A Minibinder Against Centromere Protein X

The surface that this binder covered was a largely helical, hydrophobic stretch of Centromere protein X from Percomorphaceae, rich in leucine and phenylalanine and dotted with acidic side chains. Every structure and binding effect described here was predicted by computer, not measured.

The target had this sequence: MAESDIEVTFRKETVGKLISSFFKEDKSRLSVEATLLVAEMLKIFVQEATVRSQKQAECEDCDRVDIEHFEKILPQLLLDF

The 78-residue minibinder began as follows: SDEAMFYRIVRRFLKNRRRVRKRVRRLADSGVISKKQGRTIMDAFKELQSIFLELYIRVVFGAHSKQAKKLSKVIAGL

Predicted starting complex, target first:
């Protein structure tokens, strides 16, 4: 079996909706630089979440990564961040 | 419990907020970053923490549950 990253697609729309829902005035609260930094940090988070979810699925002998795997690793991922 | 875990994450985030602020201050004092860059980093960090806490309550309690509404108010007070 070829070494592969099980591709886990996170919905960018969900993240955008979350940001919008909390900051109706988000443009006035964050500078352009701070917004770009948040975006970069979210990329790093998604990469780490993907890796941990893939390992969780492997530990459970699952052929693919599902949302349940992400749910299982999420508390510790946040504690580590 | 899931609510207990939420508060554990909040406590860790507040501790990390203090640690990041100290690091940012040292970098600004040494000239590695400007004071403006330091403020930018802190604003971004706080925003990211809020996003993560809302993600947690949405994933664990569901977006429209009574628990999610209650904990969302806790996030707003941070």
């Amino acid at each position: 079996m070829a070494e592969s990253d099980i591709e886990v697609t996170f919905r960018k729309e969900t993240v955008g909706k979350l940001i919008s829902s909390f900051f109706k005035e988000d443009k006035s609260r964050l500078s352009v630089e701070a917004t770009l930094l948040v975006a970069e940090m979210l990329k790093i988070f998604v990469q780490e979440a993907t890796v941990r979810s893939q390992k969780q699925a492997e530990c459970e002998d699952c052929d693919r990564v599902d949302i349940e795997h992400f749910e299982k690793i999420l508390p510790q991922l946040l504690l580590d961040f | 419990s899931d609510e207990a875990m939420f508060y554990r994450i909040v406590r860790r985030f507040l501790k990390n907020r203090r640690r990041v602020r100290k690091r940012v201050r040292r970098l600004a004092d040494s000239g590695v970053i400007s004071k403006k860059q330091g403020r930018t980093i802190m604003d971004a960090f706080k925003e990211l923490q809020s996003i993560f806490l809302e993600l947690y309550i949405r994933v664990v309690f569901g977006a429209h549950s009574k628990q999610a509404k209650k904990l969302s108010k806790v996030i707003a007070g941070l």

The binder's first helix laid Met5, Arg8, Ile9, Arg12 and Phe13 against the target's Pro75, Leu78 and Leu79. Its second helix ran from Thr40, beside the target's Glu33, across the hydrophobic surface to Val59, beside the target's Leu74. Its third helix made no steady contact. Each round mutated the current lead, the best design so far, and was compared with it.

Round 1 changed the binder's Thr40 to Glu, Glu47 to Ala and Ala76 to Arg. Predicted binding was stronger, and this became the current lead. Glu40 hydrogen-bonded to the target's Ser31, though it lay near the like-charged Glu33. Ala47 still touched the target's Phe23 and Leu30, while Arg76, on the third helix, formed a salt bridge with the target's Glu25 that did not persist in later rounds. Removing an acid from hydrophobic surroundings at position 47 may have helped, but no mutation was tested alone.

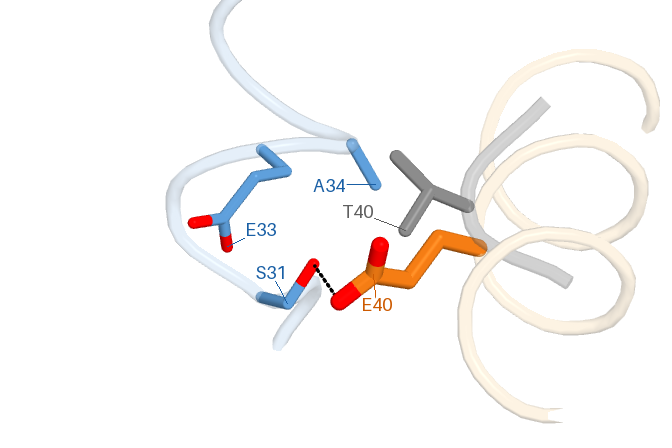
Thr40 to Glu, with the old side chain gray, the new one orange, and the target's Ser31, Glu33 and Ala34 blue. Dashes in these pictures mark polar contacts in a single prediction; the text goes by what most predictions agree on, which may be fewer bonds.

Round 2 made one mutation in the second helix, Phe52 to Lys. Predicted affinity increased, and the lysine was carried forward. The phenylalanine had rested against the target's Phe45, Leu78 and Phe81. Lysine kept the Phe45 and Leu78 contacts and hydrogen-bonded to the backbone of Phe81, at the end of the target chain. Its flexible carbon stem and polar tip may have suited this spot better than a rigid ring.

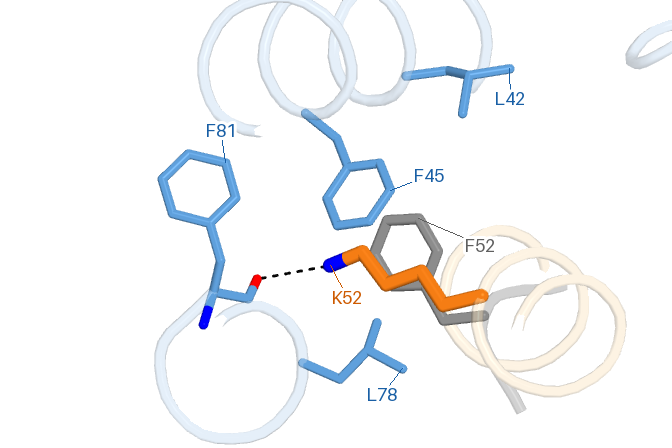
Phe52 to Lys, among the target's Leu42, Phe45, Leu78 and Phe81.

Round 3 combined Lys52 to Asn, Leu55 to Glu and Val59 to Tyr. The variant ranked far worse and could not be placed reliably on the target. In the lead, Lys52 had reached the target's Phe81, Leu55 its Phe45, and Val59 its Glu71 and Leu74. A shorter polar residue, an acid and a bulky ring together probably disrupted this mostly hydrophobic seam.

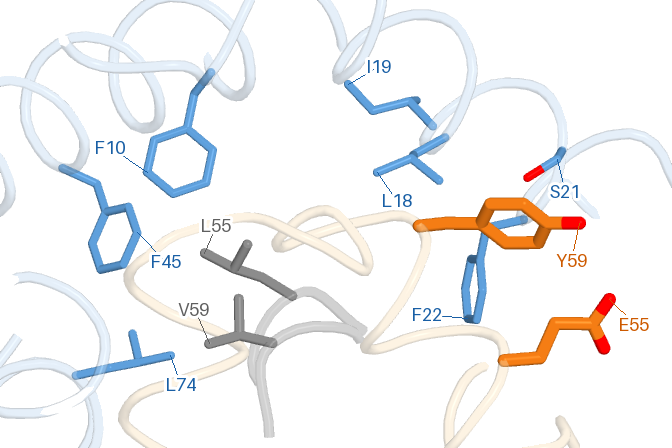
Val59 to Tyr and Leu55 to Glu, laid onto the earlier pose near the target's Phe22, Phe45 and Leu74.

In round 4, the mutations were Ile9 to Leu, Arg12 to Ala, Val59 to Ser and Arg76 to Glu. Predicted binding was much weaker, with no dependable arrangement of the complex. Ile9 had leaned on the target's Leu78 and Leu79, and Arg12 had hydrogen-bonded to the latter's backbone. Alanine's side chain could not make that bond, and serine offered less nonpolar surface than valine, so both contacting helices may have suffered.

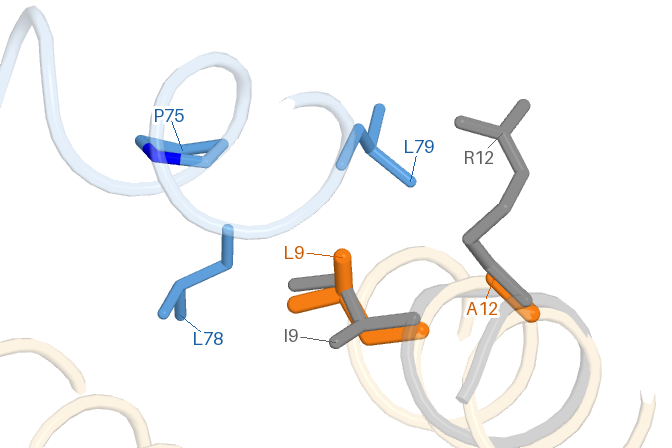
Ile9 to Leu and Arg12 to Ala, overlaid on the earlier pose beside the target's Pro75, Leu78 and Leu79.

Round 5 tried Phe13 to Pro, Lys36 to Tyr and Arg76 to Val. By the model, this design was far less likely to bind, and its position on the target was uncertain. Phe13 had covered the target's Leu78, and Lys36, in the second helix, had formed a salt bridge with its Glu33. Proline, lacking a backbone amide hydrogen, may have distorted the first helix, while tyrosine gave up the charge pairing.

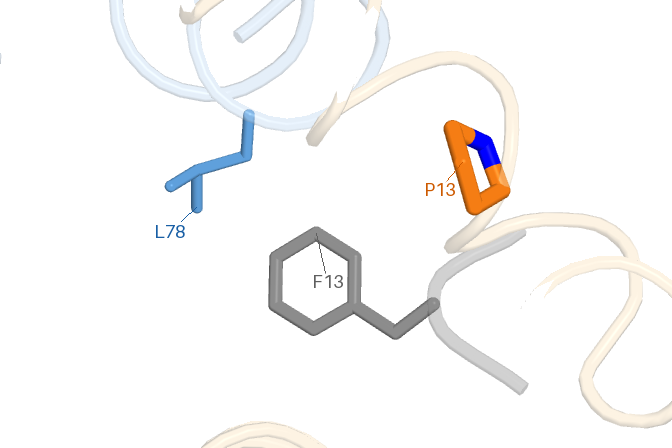
Phe13 to Pro, laid onto the earlier pose next to the target's Leu78.

Round 6 changed only Ile9 to Phe. Predicted affinity decreased sharply. Isoleucine had fitted against the target's Leu78 and Leu79, whereas the variant found no convincing placement. Since both side chains were hydrophobic, the likely problem was size or shape.

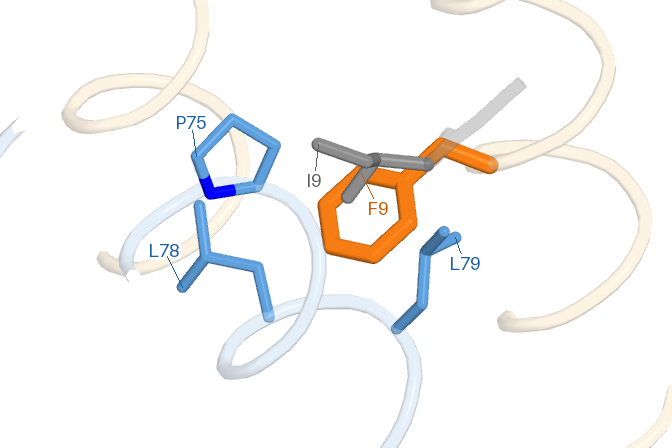
Ile9 to Phe, facing the target's Pro75, Leu78 and Leu79.

Round 7 took Tyr56 to Leu in the second helix. The design ranked worse and was set aside. Tyrosine had spanned the target's Leu74, Pro75 and Leu78, but leucine reached only the leucines. New contacts elsewhere, including the binder's Ile9 against that proline, did not compensate, suggesting that the broad ring mattered.

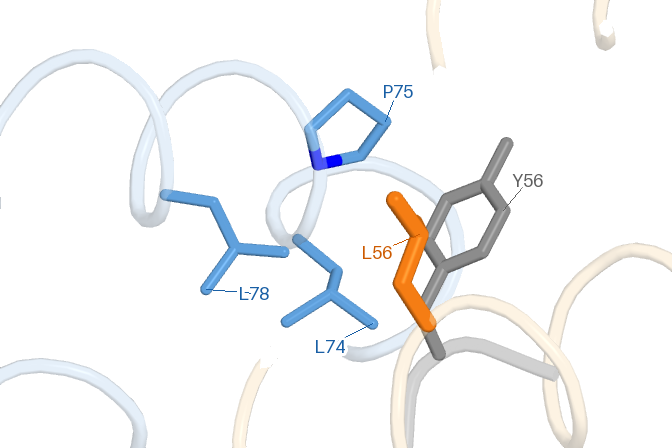
Tyr56 to Leu, against the target's Leu74, Pro75 and Leu78.

Round 8 brought Met5 to Val, Ile41 to Phe, Ala44 to Phe and Ala47 to Trp. Predicted binding was far weaker, and no reliable complex emerged. Met5 had touched the target's Pro75 and Leu79. Ala44 had sat against its Ala34 and Leu37, with the binder's Ile41 and Ala47 grazing the surface on either side. Three new aromatic side chains there may have held the second helix away.

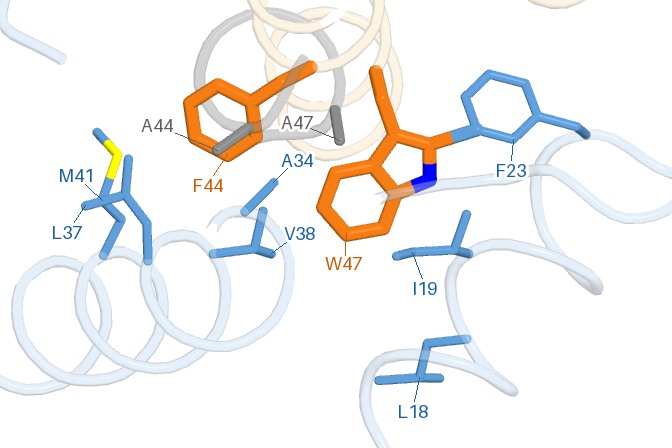
Ala44 to Phe and Ala47 to Trp, near the target's Phe23, Ala34, Leu37 and Val38.

Round 9 tested Ala47 to Lys, Val59 to Asn and Ile75 to Gly. The model made this variant less likely to bind. Lys47 lay against the target's Phe22, Leu30 and Val38, where alanine had made only light contact, and Asn59 kept the target's Leu74 while trading Glu71 for Phe70. Polar groups beside hydrophobic residues may have been costly. Binder position 75 made no steady contact either way, but glycine could have loosened the third helix.

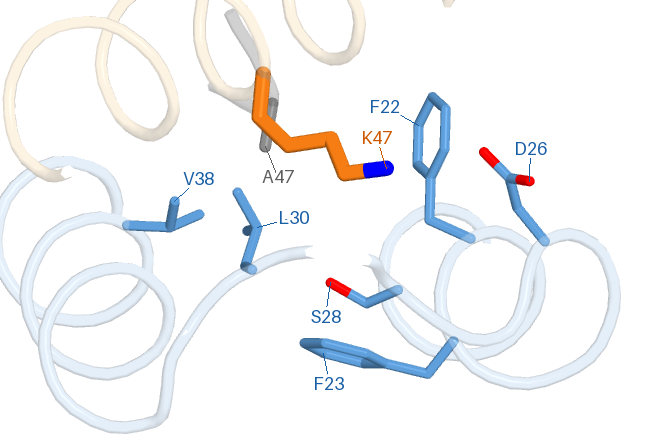
Ala47 to Lys, with the target's Phe22, Phe23, Leu30 and Val38.

Round 10 changed Met5 to Phe, Lys52 to Phe and Glu54 to Leu. The result ranked far worse, without a trustworthy placement. Restoring Phe52 undid the favorable mutation of round 2 and removed the group that bonded to the target's Phe81. A ring replacing Met5 beside the target's Pro75, or leucine where Glu54 had brushed its Phe22, may have added to the loss.

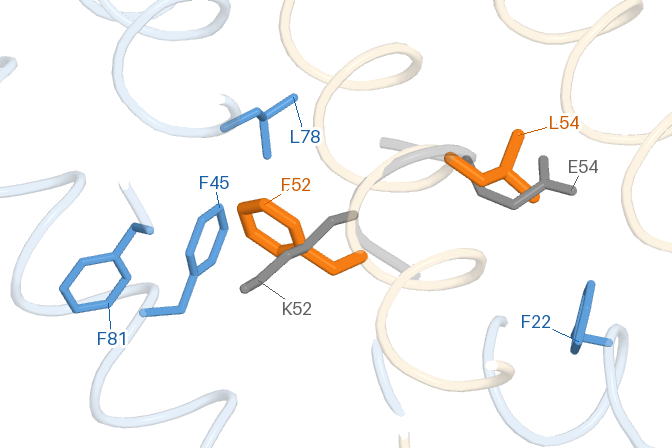
Lys52 to Phe and Glu54 to Leu, overlaid on the earlier pose with the target's Phe22, Phe45, Leu78 and Phe81.

In round 11 came Arg8 to Glu, Glu40 to Lys and Ile75 to Val. Predicted affinity decreased greatly. Lys40 turned a like-charge encounter with the target's Glu33 into a salt bridge, but Glu8 lost arginine's contact with the target's Leu79, and Val75 stayed off the interface. The first-helix loss may have dominated. An attractive new charge pair did not ensure a better design.

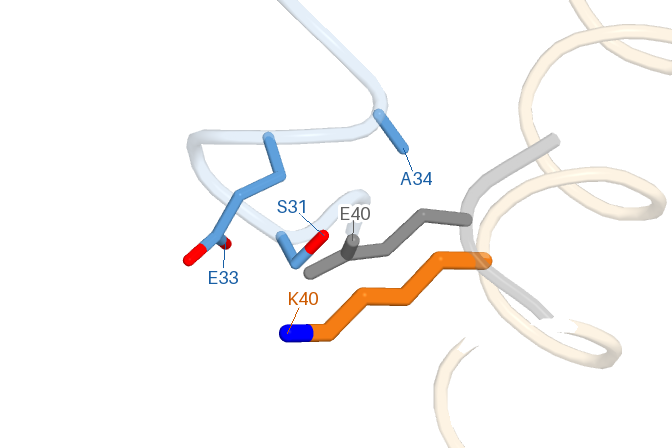
Glu40 to Lys, beside the target's Ser31, Glu33 and Ala34.

Round 12 combined Arg8 to Leu, Ala44 to Val, Ala47 to Ile and Arg58 to Leu. Binding became far less likely by the model, which could not settle on a complex. Arg8 had lain along the target's Leu79, while Arg58 had no steady partner. The alanines had faced the target around Ala34 and Val38, where beta-branched replacements may have crowded the interface or weakened the helix.

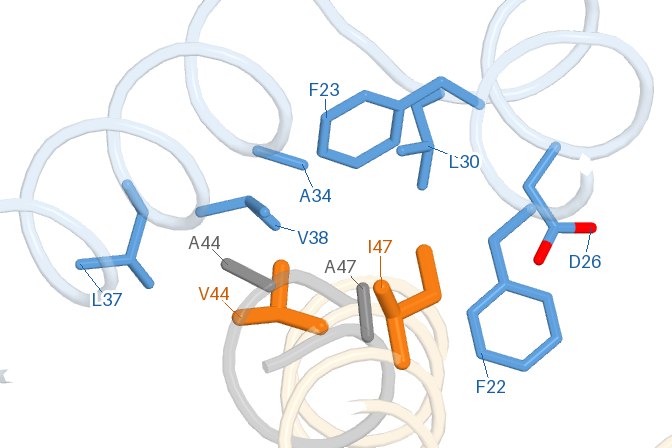
Ala44 to Val and Ala47 to Ile, near the target's Phe23, Leu30, Ala34 and Leu37.

Round 13 introduced Lys52 to Arg, Leu55 to Lys and Arg58 to Val. This design ranked far worse, and its contacts could not be assigned reliably. Arginine kept the charge that Lys52 had brought to the target's Phe81, but with a wider tip. Lys55 put a charge where leucine had met the target's Phe45, a plausible though unisolated cause.

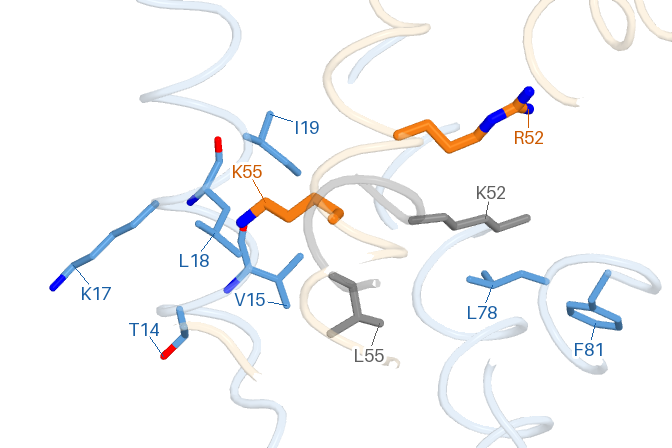
Lys52 to Arg and Leu55 to Lys, laid onto the earlier pose near the target's Leu18, Ile19, Leu78 and Phe81.

Round 14 tried Ile9 to Val, Glu40 to His, Ser50 to Val and Glu54 to Tyr. Predicted binding was much weaker, leaving the binder without a clear position. Valine shortened a side chain that had met the target's Leu78 and Leu79. Glu40 had adjoined the target's Glu33, Glu54 had skimmed its Phe22, and Ser50 had no steady contact. These contacts did not single out a cause.

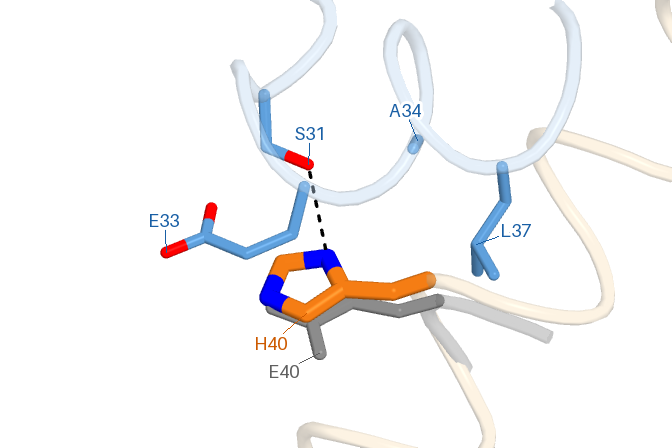
Glu40 to His, with the target's Ser31, Glu33, Ala34 and Leu37.

Round 15 changed Met5 to Phe, Ala44 to Ser, Glu54 to Ile and Leu55 to Thr. There was a large decrease in predicted affinity, and no dependable structure of the pair. Serine and threonine put hydroxyls where Ala44 had met the target's Ala34 and Leu37 and where Leu55 had met its Phe45. Those nonpolar partners probably suited them poorly, although the other mutations could have contributed.

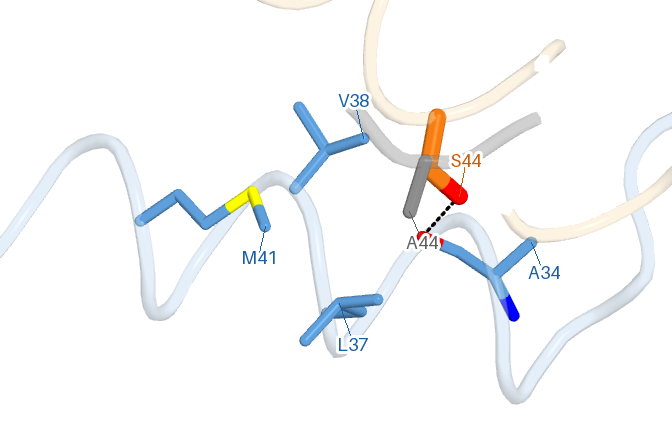
Ala44 to Ser, facing the target's Ala34, Leu37, Val38 and Met41.

Round 16 made the single mutation Tyr56 to Ile. It ranked far worse, and the model no longer placed the binder with confidence. As with leucine earlier, a smaller aliphatic side chain apparently could not replace the ring across the target's Leu74, Pro75 and Leu78. Branching close to the backbone may have made isoleucine the poorer fit.

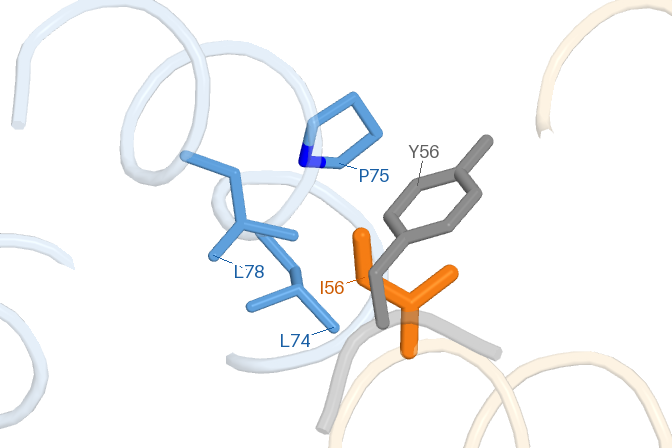
Tyr56 to Ile, beside the target's Leu74, Pro75 and Leu78.

Round 17 joined Lys52 to Tyr with Leu55 to Met and Arg58 to Lys. Predicted binding was far weaker. Tyr52 touched the target's Phe45, Leu78 and Phe81 but lacked the backbone hydrogen bond. Met55 kept the target's Phe45 and added Phe70, while Lys58 remained unengaged. Farther along, the binder lost contacts from Glu40 to the target's Glu33 and from Ala44 to its Leu37, so the new side chains may have shifted the helix.

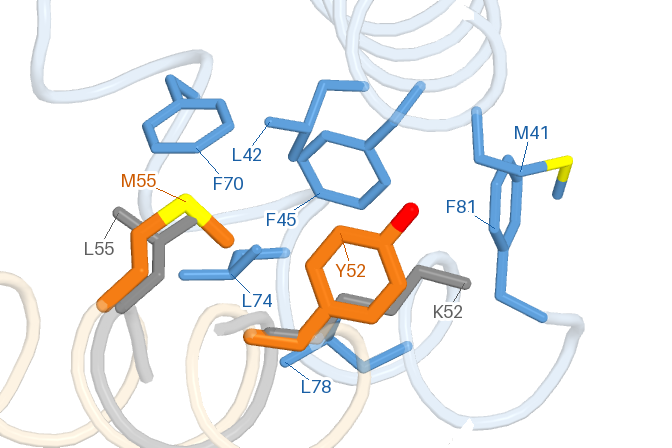
Lys52 to Tyr and Leu55 to Met, among the target's Phe45, Phe70, Leu78 and Phe81.

Round 18 changed the binder's Glu40 to Thr, Phe45 to Tyr, Leu48 to Phe and Arg58 to Glu. Predicted affinity increased, making this the current lead. Thr40 rested on the target's Glu33 and Ala34 without the like charge. Phe48 kept leucine's contacts with the target's Met41 and Leu42 and also reached its Phe45. Tyr45, like its predecessor, only grazed the target's Met41, and Glu58 brushed its Leu18. Fuller packing and less repulsion were plausible reasons, but could not be separated.

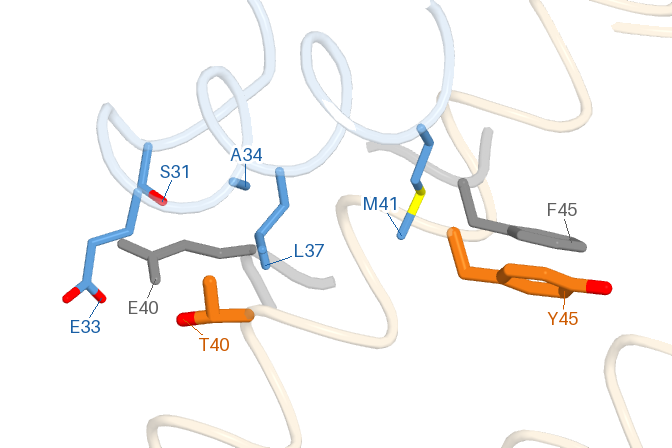
The binder's Glu40 to Thr and Phe45 to Tyr, near the target's Glu33, Ala34, Leu37 and Met41.

Round 19 tested Ala4 to Glu, Asp43 to Glu, Lys52 to Leu and Glu58 to Arg. Predicted binding was essentially unchanged, so the lead stayed. Where aspartate had made light contact, Glu43 settled against the target's Leu30 and Ala34 and hydrogen-bonded to Ser31. Arg58 met the target's Phe22, and Glu4 stayed clear. Leu52 kept the target's Phe45 and Leu78 but lost the bond to Phe81. Gains may have offset that loss, or the bond may have mattered little.

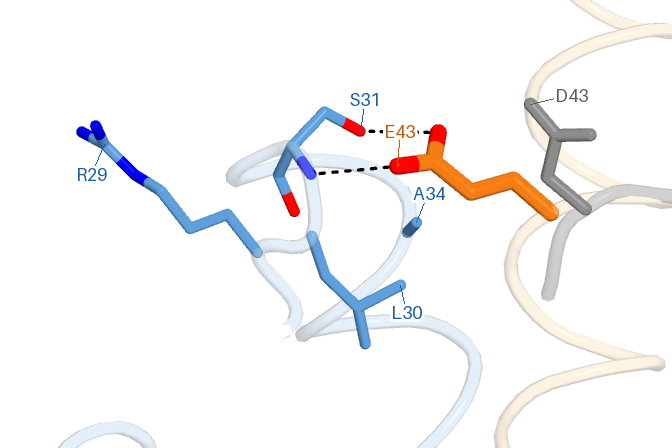
Asp43 to Glu, beside the target's Arg29, Leu30, Ser31 and Ala34.

The best design overall came from round 18 and ranked far better than the start. It carried Phe45 to Tyr, Glu47 to Ala, Leu48 to Phe, Phe52 to Lys, Arg58 to Glu and Ala76 to Arg, with position 40 back at threonine.

Its sequence was: SDEAMFYRIVRRFLKNRRRVRKRVRRLADSGVISKKQGRTIMDAYKAFQSIKLELYIEVVFGAHSKQAKKLSKVIRGL

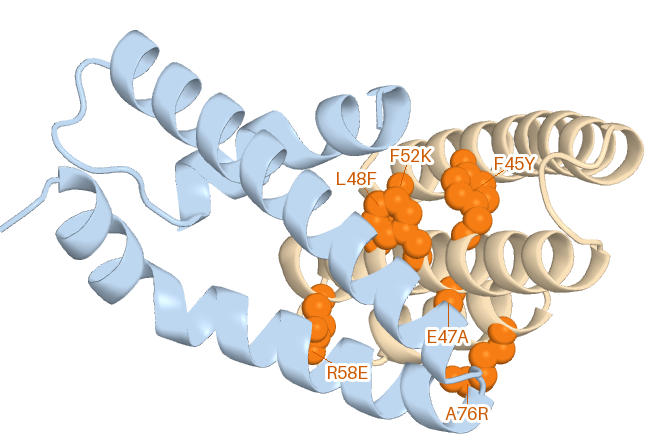
The final complex, with the target pale blue, the binder pale orange, and side chains that differ from the start as orange spheres.

Taken together, the predictions favored a binder that matched this hydrophobic surface in shape as well as chemistry. Single mutations gave the clearest evidence: isoleucine over phenylalanine at binder position 9, against the target's Leu78 and Leu79; tyrosine over leucine or isoleucine at 56, across its Leu74, Pro75 and Leu78; and lysine over phenylalanine at 52, beside its Phe81. Leucine at 52 was tolerated in combination.

More tentatively, grouped mutations favored a large hydrophobic residue at binder position 48, nonpolar Leu55 and Val59, small alanines at 44 and 47, neutral Thr40, and a first helix retaining Met5, Arg8, Arg12 and Phe13. The predictions went against designs with bulk at 44 and 47, polar or charged groups at 55 and 59, or proline or glycine introduced into a helix.